# A nanobody against a NifB/NifX family protein

The surface covered by this nanobody is formed by helices and the loops that lead out of them. It offers small side chains and accessible backbone in the middle, with charged residues around the edges. It belongs to a NifB/NifX family molybdenum-iron cluster-binding protein from Pseudomonadota.

Target sequence: MMSSPDAQQIHSLQLATGERLVAVATKGNVQIDQHFGHADDFKIYAVGSNGVRYIETRVVEHYCQGGYGDEDTWAIILRALADCSALFVARIGDGPRAKLTAAGIRPIDDYPFEAIEEAIAAWHQQVATA

Starting nanobody: QVQLQESGGGLVQAGGSLRLSCTTSGFTSSDYAVSWFRQAPGEEREFVGAINVETGTADYADSVEGRFTISRDNAKNTFYLQMNSLKTEDTAVYYCARKDLGYDEEDDNFGKLVWGQGTQVTVSS

The predicted pose of the binder on its target:
């Protein structure tokens, strides 16, 4: 009998009505502490009226390769984030910001080094009242 | 309810041009992004290009930049992919996709990437 049919299998397949996915560049699952170009993975959260919850981690490769963006790496990142509405990062350059914006992934660098779930909740409240 | 429908695919010789259309209906947001992807047999869907309609920001894959252009018909909810200087490696099923970015908790499609059914483009040598 599987010891974990509860949280991971069930929740990864079901989002509540009104929830959307956001991604976070973080090393420690605590703070928004990674620059976009140096992230090895992104932590995916669901956010809605009932709160913020962790979903999964999606592994990618560094976008910055010796100070330049890499198109093959961009393709990997875009596939990993295609279902996300926003990406929280500590910092992001103008090039990747434009690429994310074009693809409908809102880059959010307004909460550097803040607690992840609090930052996501604050952002959600702003967009819900706009 | 919401729909995207691609059209304009077909057979074209290398070096030629083709214009694909993506007609959308049933969407309610004015803040959204439209993307084009393509998929050859046995491969993953590959990003071709995208445009955010609110900001006008566009991005294209390196393999098509300078040859492909996304545009919009302001009078119709239609987006185009103009493909010039076509190569045999451009042969694929082309899909348009839309993601509404304006918040609406009651909109089942808010934040989701909605796909069309695809249109075949075949480039012969």
């Amino acid at each position: 009998m599987m010891s974990s049919p509860d949280a991971q299998q069930i929740h990864s397949l079901q989002l509540a009505t009104g929830e959307r996915l956001v991604a976070v560049a973080t090393k420690g699952n605590v703070q928004i502490d990674q620059h976009f170009g140096h992230a090895d993975d992104f932590k995916i959260y669901a956010v809605g009226s009932n709160g913020v919850r962790y979903i999964e981690t999606r592994v990618v490769e560094h976008y910055c390769q010796g100070g330049y963006g890499d198109e093959d790496t961009w393709a990997i990142i875009l596939r990993a984030l295609a279902d996300c509405s926003a990406l929280f990062v500590a910092r992001i350059g103008d090039g990747p910001r434009a690429k994310l914006t074009a693809a409908g992934i809102r880059p959010i660098d307004d909460y550097p080094f803040e607690a992840i779930e609090e930052a996501i909740a604050a952002w959600h409240q702003q967009v819900a009242t706009a | 309810q919401v729909q995207l429908q691609e059209s304009g695919g077909g057979l074209v010789q290398a070096g030629g041009s083709l214009r694909l259309s993506c007609t959308t209906s049933g969407f309610t947001s004015s803040d959204y992004a439209v993307s084009w992807f393509r998929q050859a047999p046995g491969e993953e869907r590959e990003f071709v290009g995208a445009i955010n309609v609110e900001t006008g920001t566009a991005d294209y894959a390196d393999s098509v930049e300078g040859r492909f252009t996304i545009s919009r018909d302001n009078a119709k909810n239609t987006f185009y992919l103009q493909m010039n200087s076509l190569k045999t490696e451009d042969t694929a099923v082309y899909y348009c996709a839309r993601k509404d970015l304006g918040y609406d908790e009651e909109d089942d499609n808010f934040g989701k990437l909605v796909w069309g059914q695809g249109t075949q483009v075949t480039v012969s040598s």

Residues are numbered sequentially along each chain, without an antibody numbering scheme. Each mutant is made from the incumbent, the best design so far, and compared with it. All structures and outcomes come from computational prediction, and none from an assay.

At the start, the binder's second complementarity-determining region, CDR2, lies against the target helix that carries A98 to A103. CDR3 meets the loops at target A82 and G104 and extends to target R20 and V127. The framework also takes part: binder F47 rests on target L78, binder E44 pairs with target R79, and binder D62 sits near the similarly charged target E71. Both chains have a K99, so take care to keep them apart.

## The CDR2 face and the reach of CDR3

T57Y/D59Q/G111Y is predicted to destabilize the complex severely. In the incumbent, binder T57 lies against target A98 and A102, binder D59 forms a salt bridge with target K99, and binder G111 grazes target D83 and S85. The mutant removes the bridging charge and puts aromatic rings at two small positions. Lost attraction or crowding could be responsible, but the model cannot place this binder reliably, so there are no new contacts to inspect.

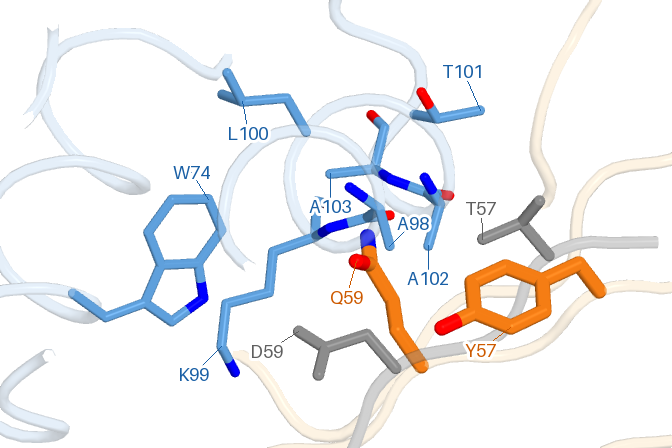
T57Y/D59Q overlaid on the incumbent's pose near target A98, K99 and A102, with old side chains gray, new ones orange and target residues blue. Throughout, dashed lines are the polar contacts of just the one model drawn; the text goes by what most predictions agree on, which may be fewer bonds.

With T55G/A58T/Y103F/F110Y, the nanobody is much less likely to bind, by the model. Binder T55 and A58 only brush target T101 and A102, respectively. The CDR3 rings are more engaged, with Y103 against target H124, V127 and A128, and F110 against target R20. One ring loses a hydroxyl and the other gains one, while glycine may loosen CDR2. No dependable pose emerges to separate these effects.

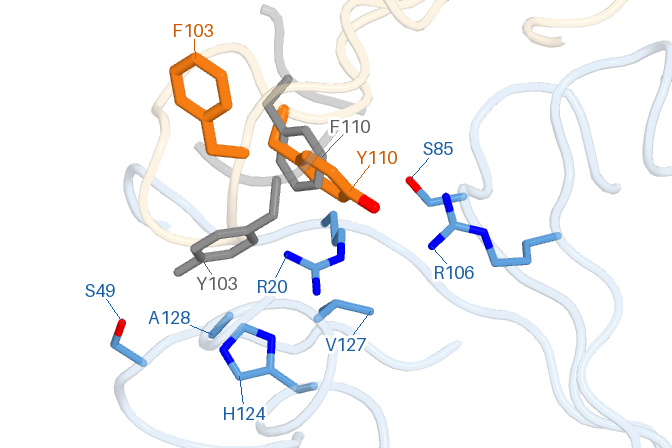
Y103F/F110Y on the incumbent's pose, with target R20, H124, V127 and A128.

L101V/Y103G also brings a large predicted loss of stability. Binder L101 normally covers target G104, and valine shortens its reach. Glycine at binder position 103 deletes the ring that meets the helix around target V127 and makes CDR3 more flexible. The binding position becomes uncertain, plausibly because so much nonpolar surface is gone.

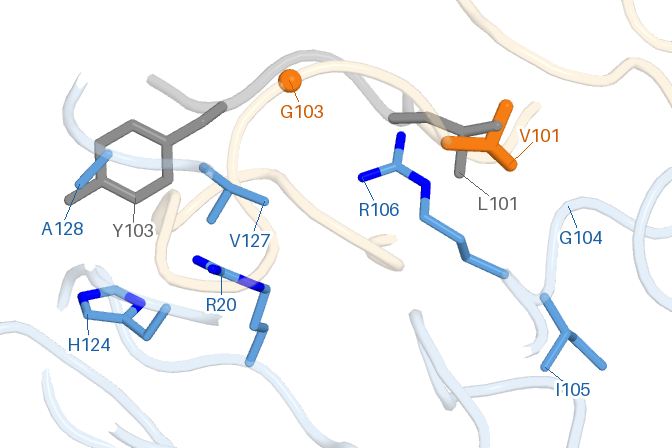
L101V/Y103G superimposed on the incumbent, near target G104, H124, V127 and A128.

## The central backbone site and its flanks

By the model, A50F/K99I makes binding far less likely. The incumbent's K99, in CDR3, donates hydrogen bonds to the backbone of target A82, C84 and G104. Loops leaving a helix often expose carbonyl oxygens, which suit the ammonium group of lysine, and an isoleucine side chain has no donor to offer them. Phenylalanine meanwhile adds bulk where binder A50 fits against target A102 and A103. Either change could explain why no clear docking is found.

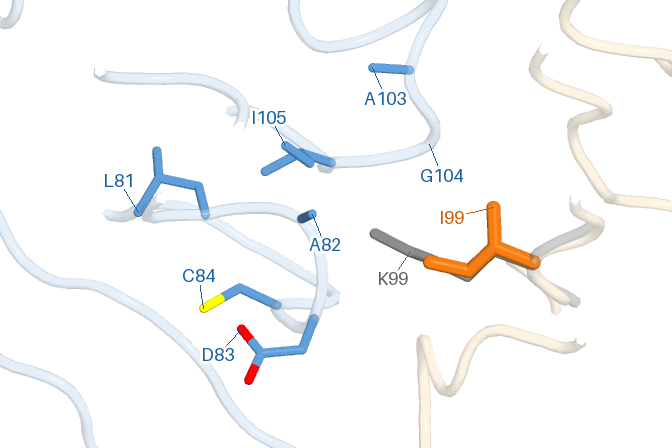
Binder K99I in the incumbent's pose, among target A82, C84 and G104.

The mutant N52S/K99Y/F110E is predicted to destabilize the complex strongly. Serine shortens binder N52, which hydrogen-bonds to the backbone of target T101. Tyrosine puts a broad, neutral ring in place of the binder's slender lysine. Glutamate at binder position 110 could in principle pair with target R20, but there is no trustworthy structure in which to check.

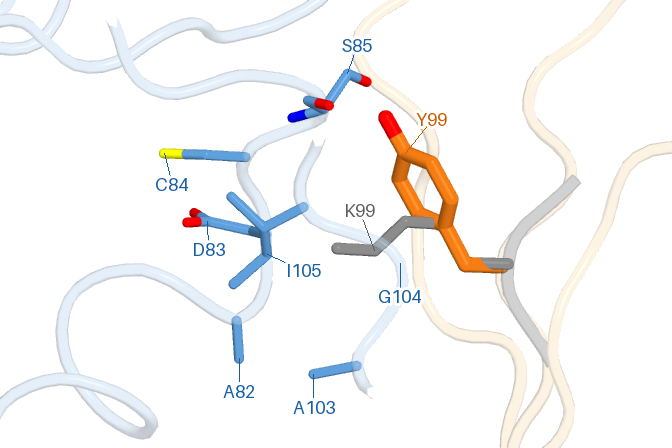
Binder K99Y laid onto the incumbent, facing target A82, C84 and G104.

For I51S/F110W, the computed likelihood of binding drops sharply. Binder I51 has only glancing contact with target A102, so its role may be to support CDR2 from within, which a small polar serine would do poorly. Tryptophan enlarges the ring beside target R20 without supplying a complementary charge. The model leaves the pose unresolved, and neither substitution can be singled out.

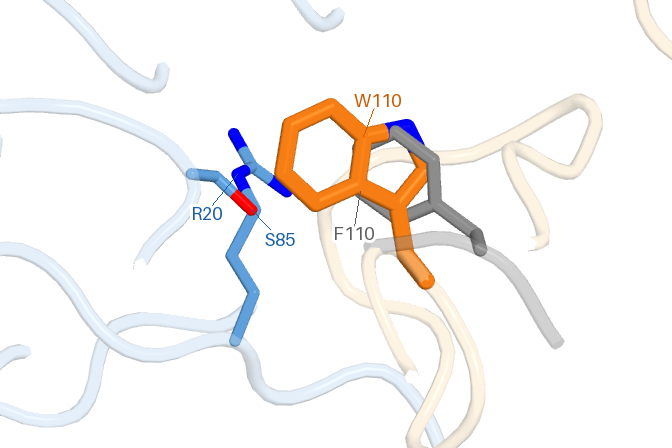
F110W on the incumbent's pose, beside target R20 and S85.

A58V/D59E/K99H/Y103W leaves the predicted complex much less stable. Valine adds bulk near target A102, glutamate lengthens the acid paired with target K99, and tryptophan widens the ring near target V127. Histidine is shorter than the binder's lysine and mostly neutral, so it probably cannot reproduce the bonds to the target backbone. Like the other mutants that replace binder K99, this one has no reliable pose, although each carries additional substitutions.

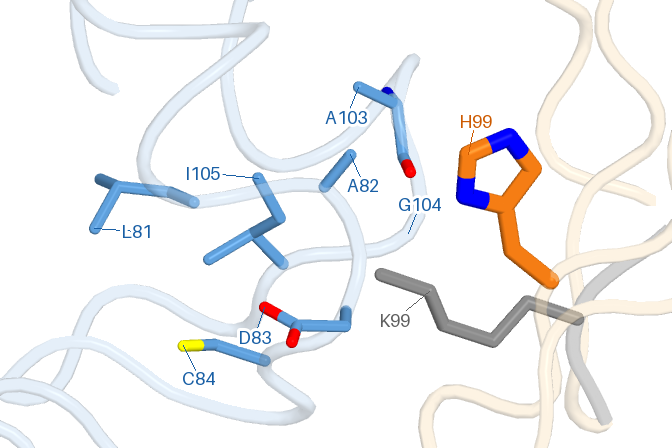
Binder K99H overlaid on the incumbent, with target A82, C84 and G104.

## Along the target helix and the adjacent loops

The model rates I51W/N52D as far less likely to bind. Aspartate resembles asparagine in shape but lacks its amide donor, which may cost binder position 52 its hydrogen bond to the backbone of target T101. Next door, a bulky tryptophan could distort CDR2. Both ideas are inferences from the incumbent, since the mutant finds no settled position.

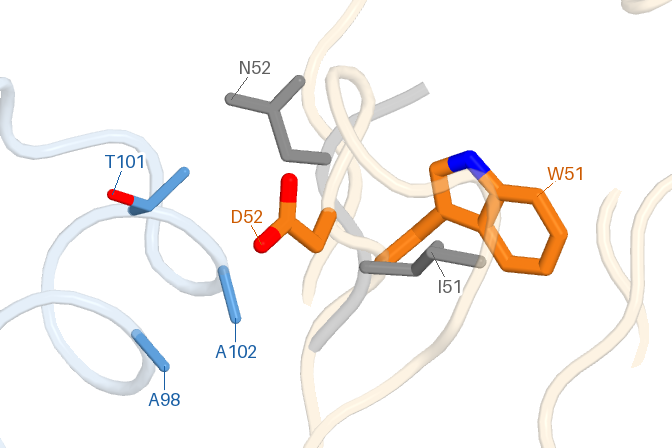
I51W/N52D in the incumbent's pose, alongside target A98, T101 and A102.

D59M/Y103N/G111H is expected to destabilize the complex greatly. Methionine cannot keep the salt bridge to target K99, asparagine offers the helix around target V127 much less surface than tyrosine, and histidine adds a side chain near target D83 and S85. With the placement uncertain, any of these could be the cause.

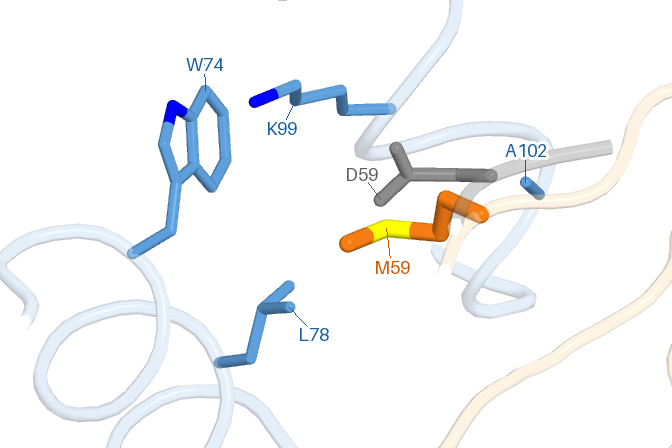
D59M with target W74, L78, K99 and A102.

With V34M/L101I/L113I, predicted stability again falls steeply. Binder V34, in CDR1, has no consistent target contact, while binder L101 and L113 lie against target G104 and A82. Each residue stays hydrophobic, yet the model no longer docks the nanobody with confidence. Altered branching or internal packing may matter, but the contacts do not explain the size of the loss.

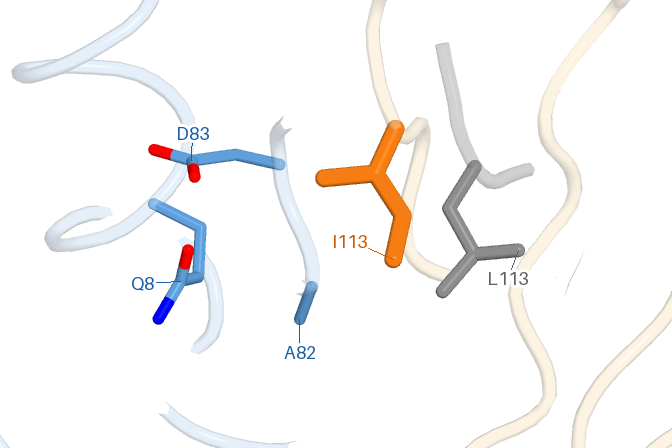
L113I near target Q8, A82 and D83.

## The rim at target R20

S30D/L101I/F110D is predicted to stabilize the complex and becomes the incumbent. Binder D110 lies against target R20, as the phenylalanine did, and adds a salt bridge to it. Binder I101 still covers target G104 and now makes a backbone hydrogen bond to target R106. Nearby, binder K99 gains packing against target G104, and binder Y103 against target W123. Binder position 30 makes no persistent contact before or after.

Charge pairing is an attractive explanation, though the three substitutions are not tested apart. Notice that L101I also appears in the preceding mutant, so isoleucine there is acceptable in at least some company.

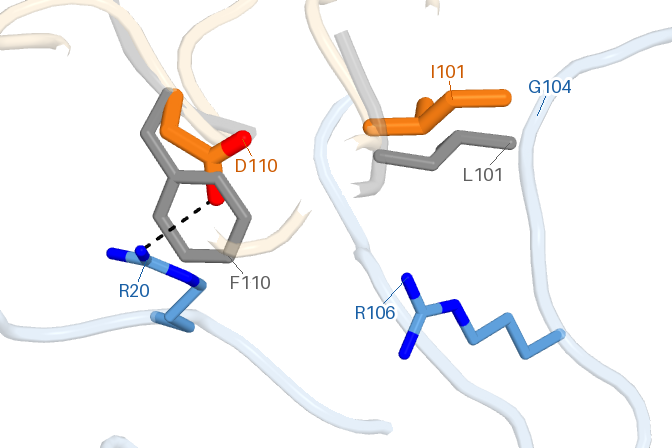
L101I/F110D with target R20, G104 and R106.

Y103F/G111D makes this new incumbent much less likely to bind, by the model. Binder Y103 now nestles among target R20, R106, W123, H124, V127 and A128, and hydrogen-bonds to H124. Phenylalanine lacks the hydroxyl that can make such a bond. Aspartate at binder position 111 restricts a flexible backbone and brings negative charge toward target D83. Either might account for the lack of a convincing pose.

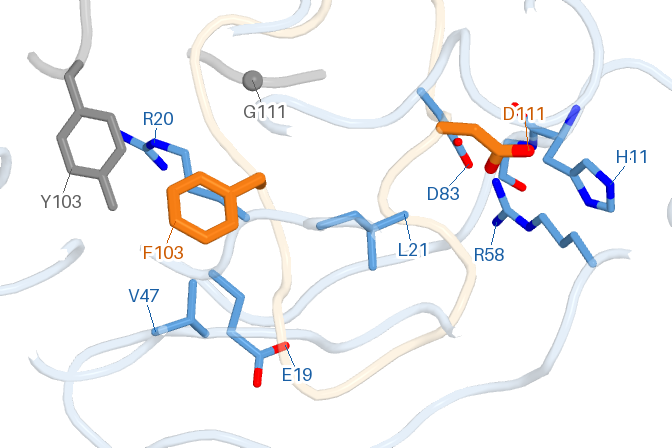
Y103F/G111D laid onto the incumbent's pose, with target residues including E19, R20 and D83.

## CDR1 and CDR2 around target A102

T55A/T57I raises the modelled likelihood of binding, and both substitutions are carried forward. In the incumbent, binder T55 sits against target T101, which alanine scarcely reaches. Isoleucine at binder position 57 covers target T101 and A102, whereas threonine covered A98 and A102. A larger nonpolar side chain plausibly suits the methyl groups on this helix face. The gain comes even though binder E44 loses its packing against target R79.

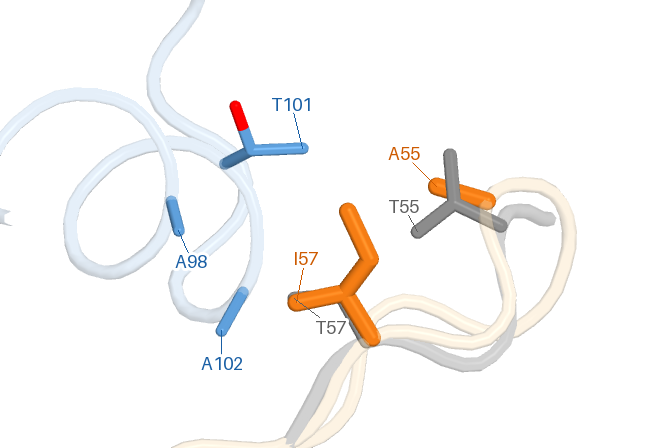
T55A/T57I against target A98, T101 and A102.

For A33Q/A58T, the prediction is a large destabilization. The incumbent's A33, in CDR1, rests against target A103. In the mutant the nanobody shifts on the target, leaving Q33 just skimming target A82 and T58 without a consistent partner. One reading is that the larger side chains do not fit the existing arrangement.

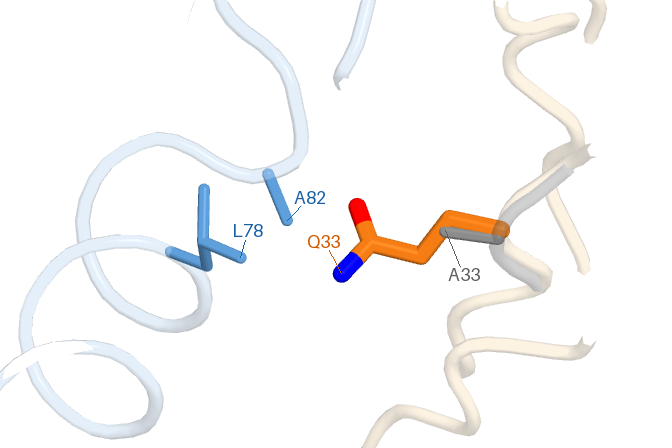
A33Q near target L78 and A82, with the earlier binder laid onto the mutant's pose.

A33Q/D107N is likewise far less likely to bind, according to the model. Binder D107 has no regular target contact, though removing its charge could affect the shape of CDR3. Glutamine again replaces the small residue facing target A103, and this time no pose is dependable. Suspicion falls on the shared A33Q, but neither mutant tests it alone.

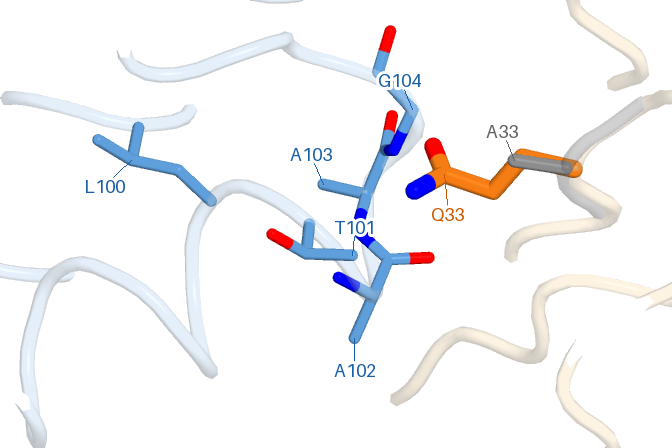
A33Q on the incumbent's pose, beside target A102, A103 and G104.

D30S/I57T/D110F/L113I sharply lowers the predicted stability of the complex. Three of these substitutions restore starting residues. Binder T57 keeps target A102 but loses T101, binder F110 touches target R20 and V127 without a salt bridge, and binder position 30 still lacks a steady partner. The fourth gives I113, which contacts target D83 as well as A82. The hydrogen bonds from binder I101 to target R106 and from binder Y103 to target H124 also disappear. This fits a useful role for I57 and D110, although L113I may share the blame.

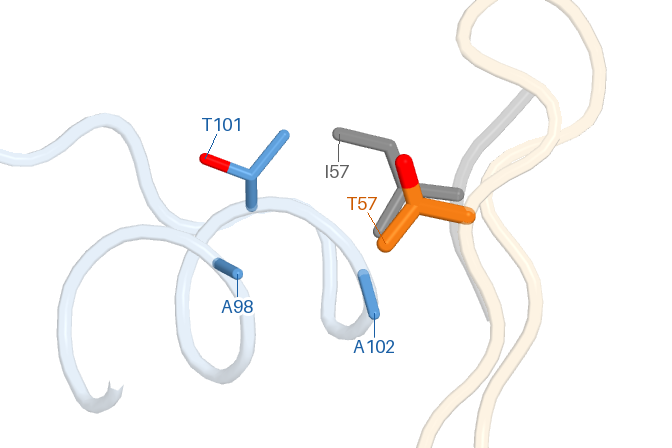
I57T beside target A98, T101 and A102.

A33Q/A58T/D59T/D108P is more likely to bind, by the model, and replaces the incumbent. Binder Q33 keeps target A103 and extends to G104, while T58 only brushes target A102. Binder T59 gives up the aspartate's salt bridge to target K99 and hydrogen bond to target W74, settling against target A102 instead. Binder position 108 has no lasting contact as either residue. In the framework, F37 and E44 gain packing against target R79, F47 reaches target A75, and D62 is no longer close to target E71.

Compare A33Q/A58T alone, which fares so poorly from the same incumbent. Adding D59T/D108P reverses the outcome. Threonine may let the framework seat differently, or proline may stiffen CDR3 in a useful shape, and the comparison cannot distinguish them.

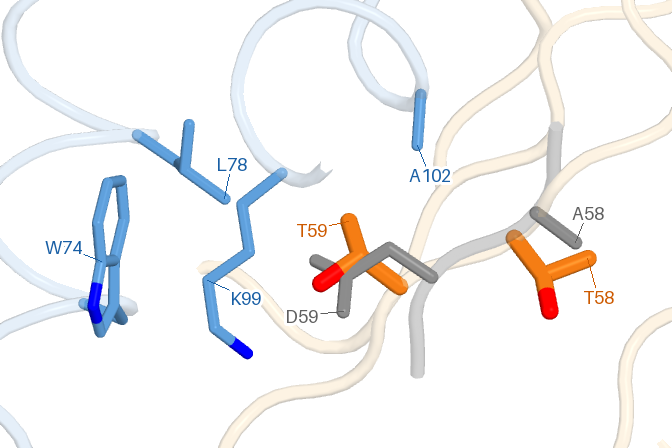
A58T/D59T with target W74, L78, K99 and A102.

## The interface as a whole

The best design overall carries S30D/A33Q/T55A/T57I/A58T/D59T/L101I/D108P/F110D. Its interface is confidently modelled, and it is predicted to be far more likely to bind than the starting nanobody.

Final sequence: QVQLQESGGGLVQAGGSLRLSCTTSGFTSDDYQVSWFRQAPGEEREFVGAINVEAGITTYADSVEGRFTISRDNAKNTFYLQMNSLKTEDTAVYYCARKDIGYDEEDPNDGKLVWGQGTQVTVSS

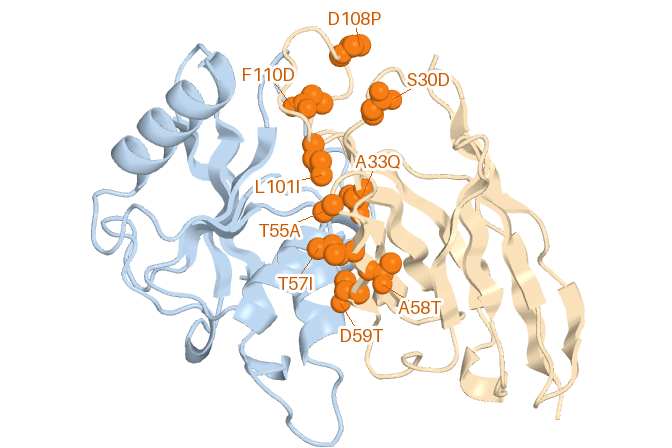
The whole final complex, with the target pale blue, the binder pale orange and side chains that differ from the start as orange spheres.

At the center, the predictions favor a lysine at binder position 99 to hydrogen-bond with the backbone of target A82, C84 and G104, and an asparagine at 52 to engage the backbone of target T101 and A102. Around these they favor close packing on small target residues: binder A50, I57 and T59 along target T101 to A103, binder I101 over target G104, and binder L113 against target A82 and D83. Binder Q33 joins this layer only in the design that also has D59T/D108P.

At the edges, the preferred design meets each target arginine with an acid, pairing binder D110 with R20 and binder E44 with R79. It keeps a tyrosine at binder position 103 against target R20, W123 and V127. The framework rings F37 and F47 cover the helix bearing target A75, L78 and R79, where binder R45 adds a backbone hydrogen bond to R79.

The predictions disfavor the combinations that replace binder I51, N52, K99, Y103 or L113, or that put a side chain on binder G111, although none of those substitutions is tested alone. The salt bridge to target K99, by contrast, can be given up in a design that gains packing elsewhere.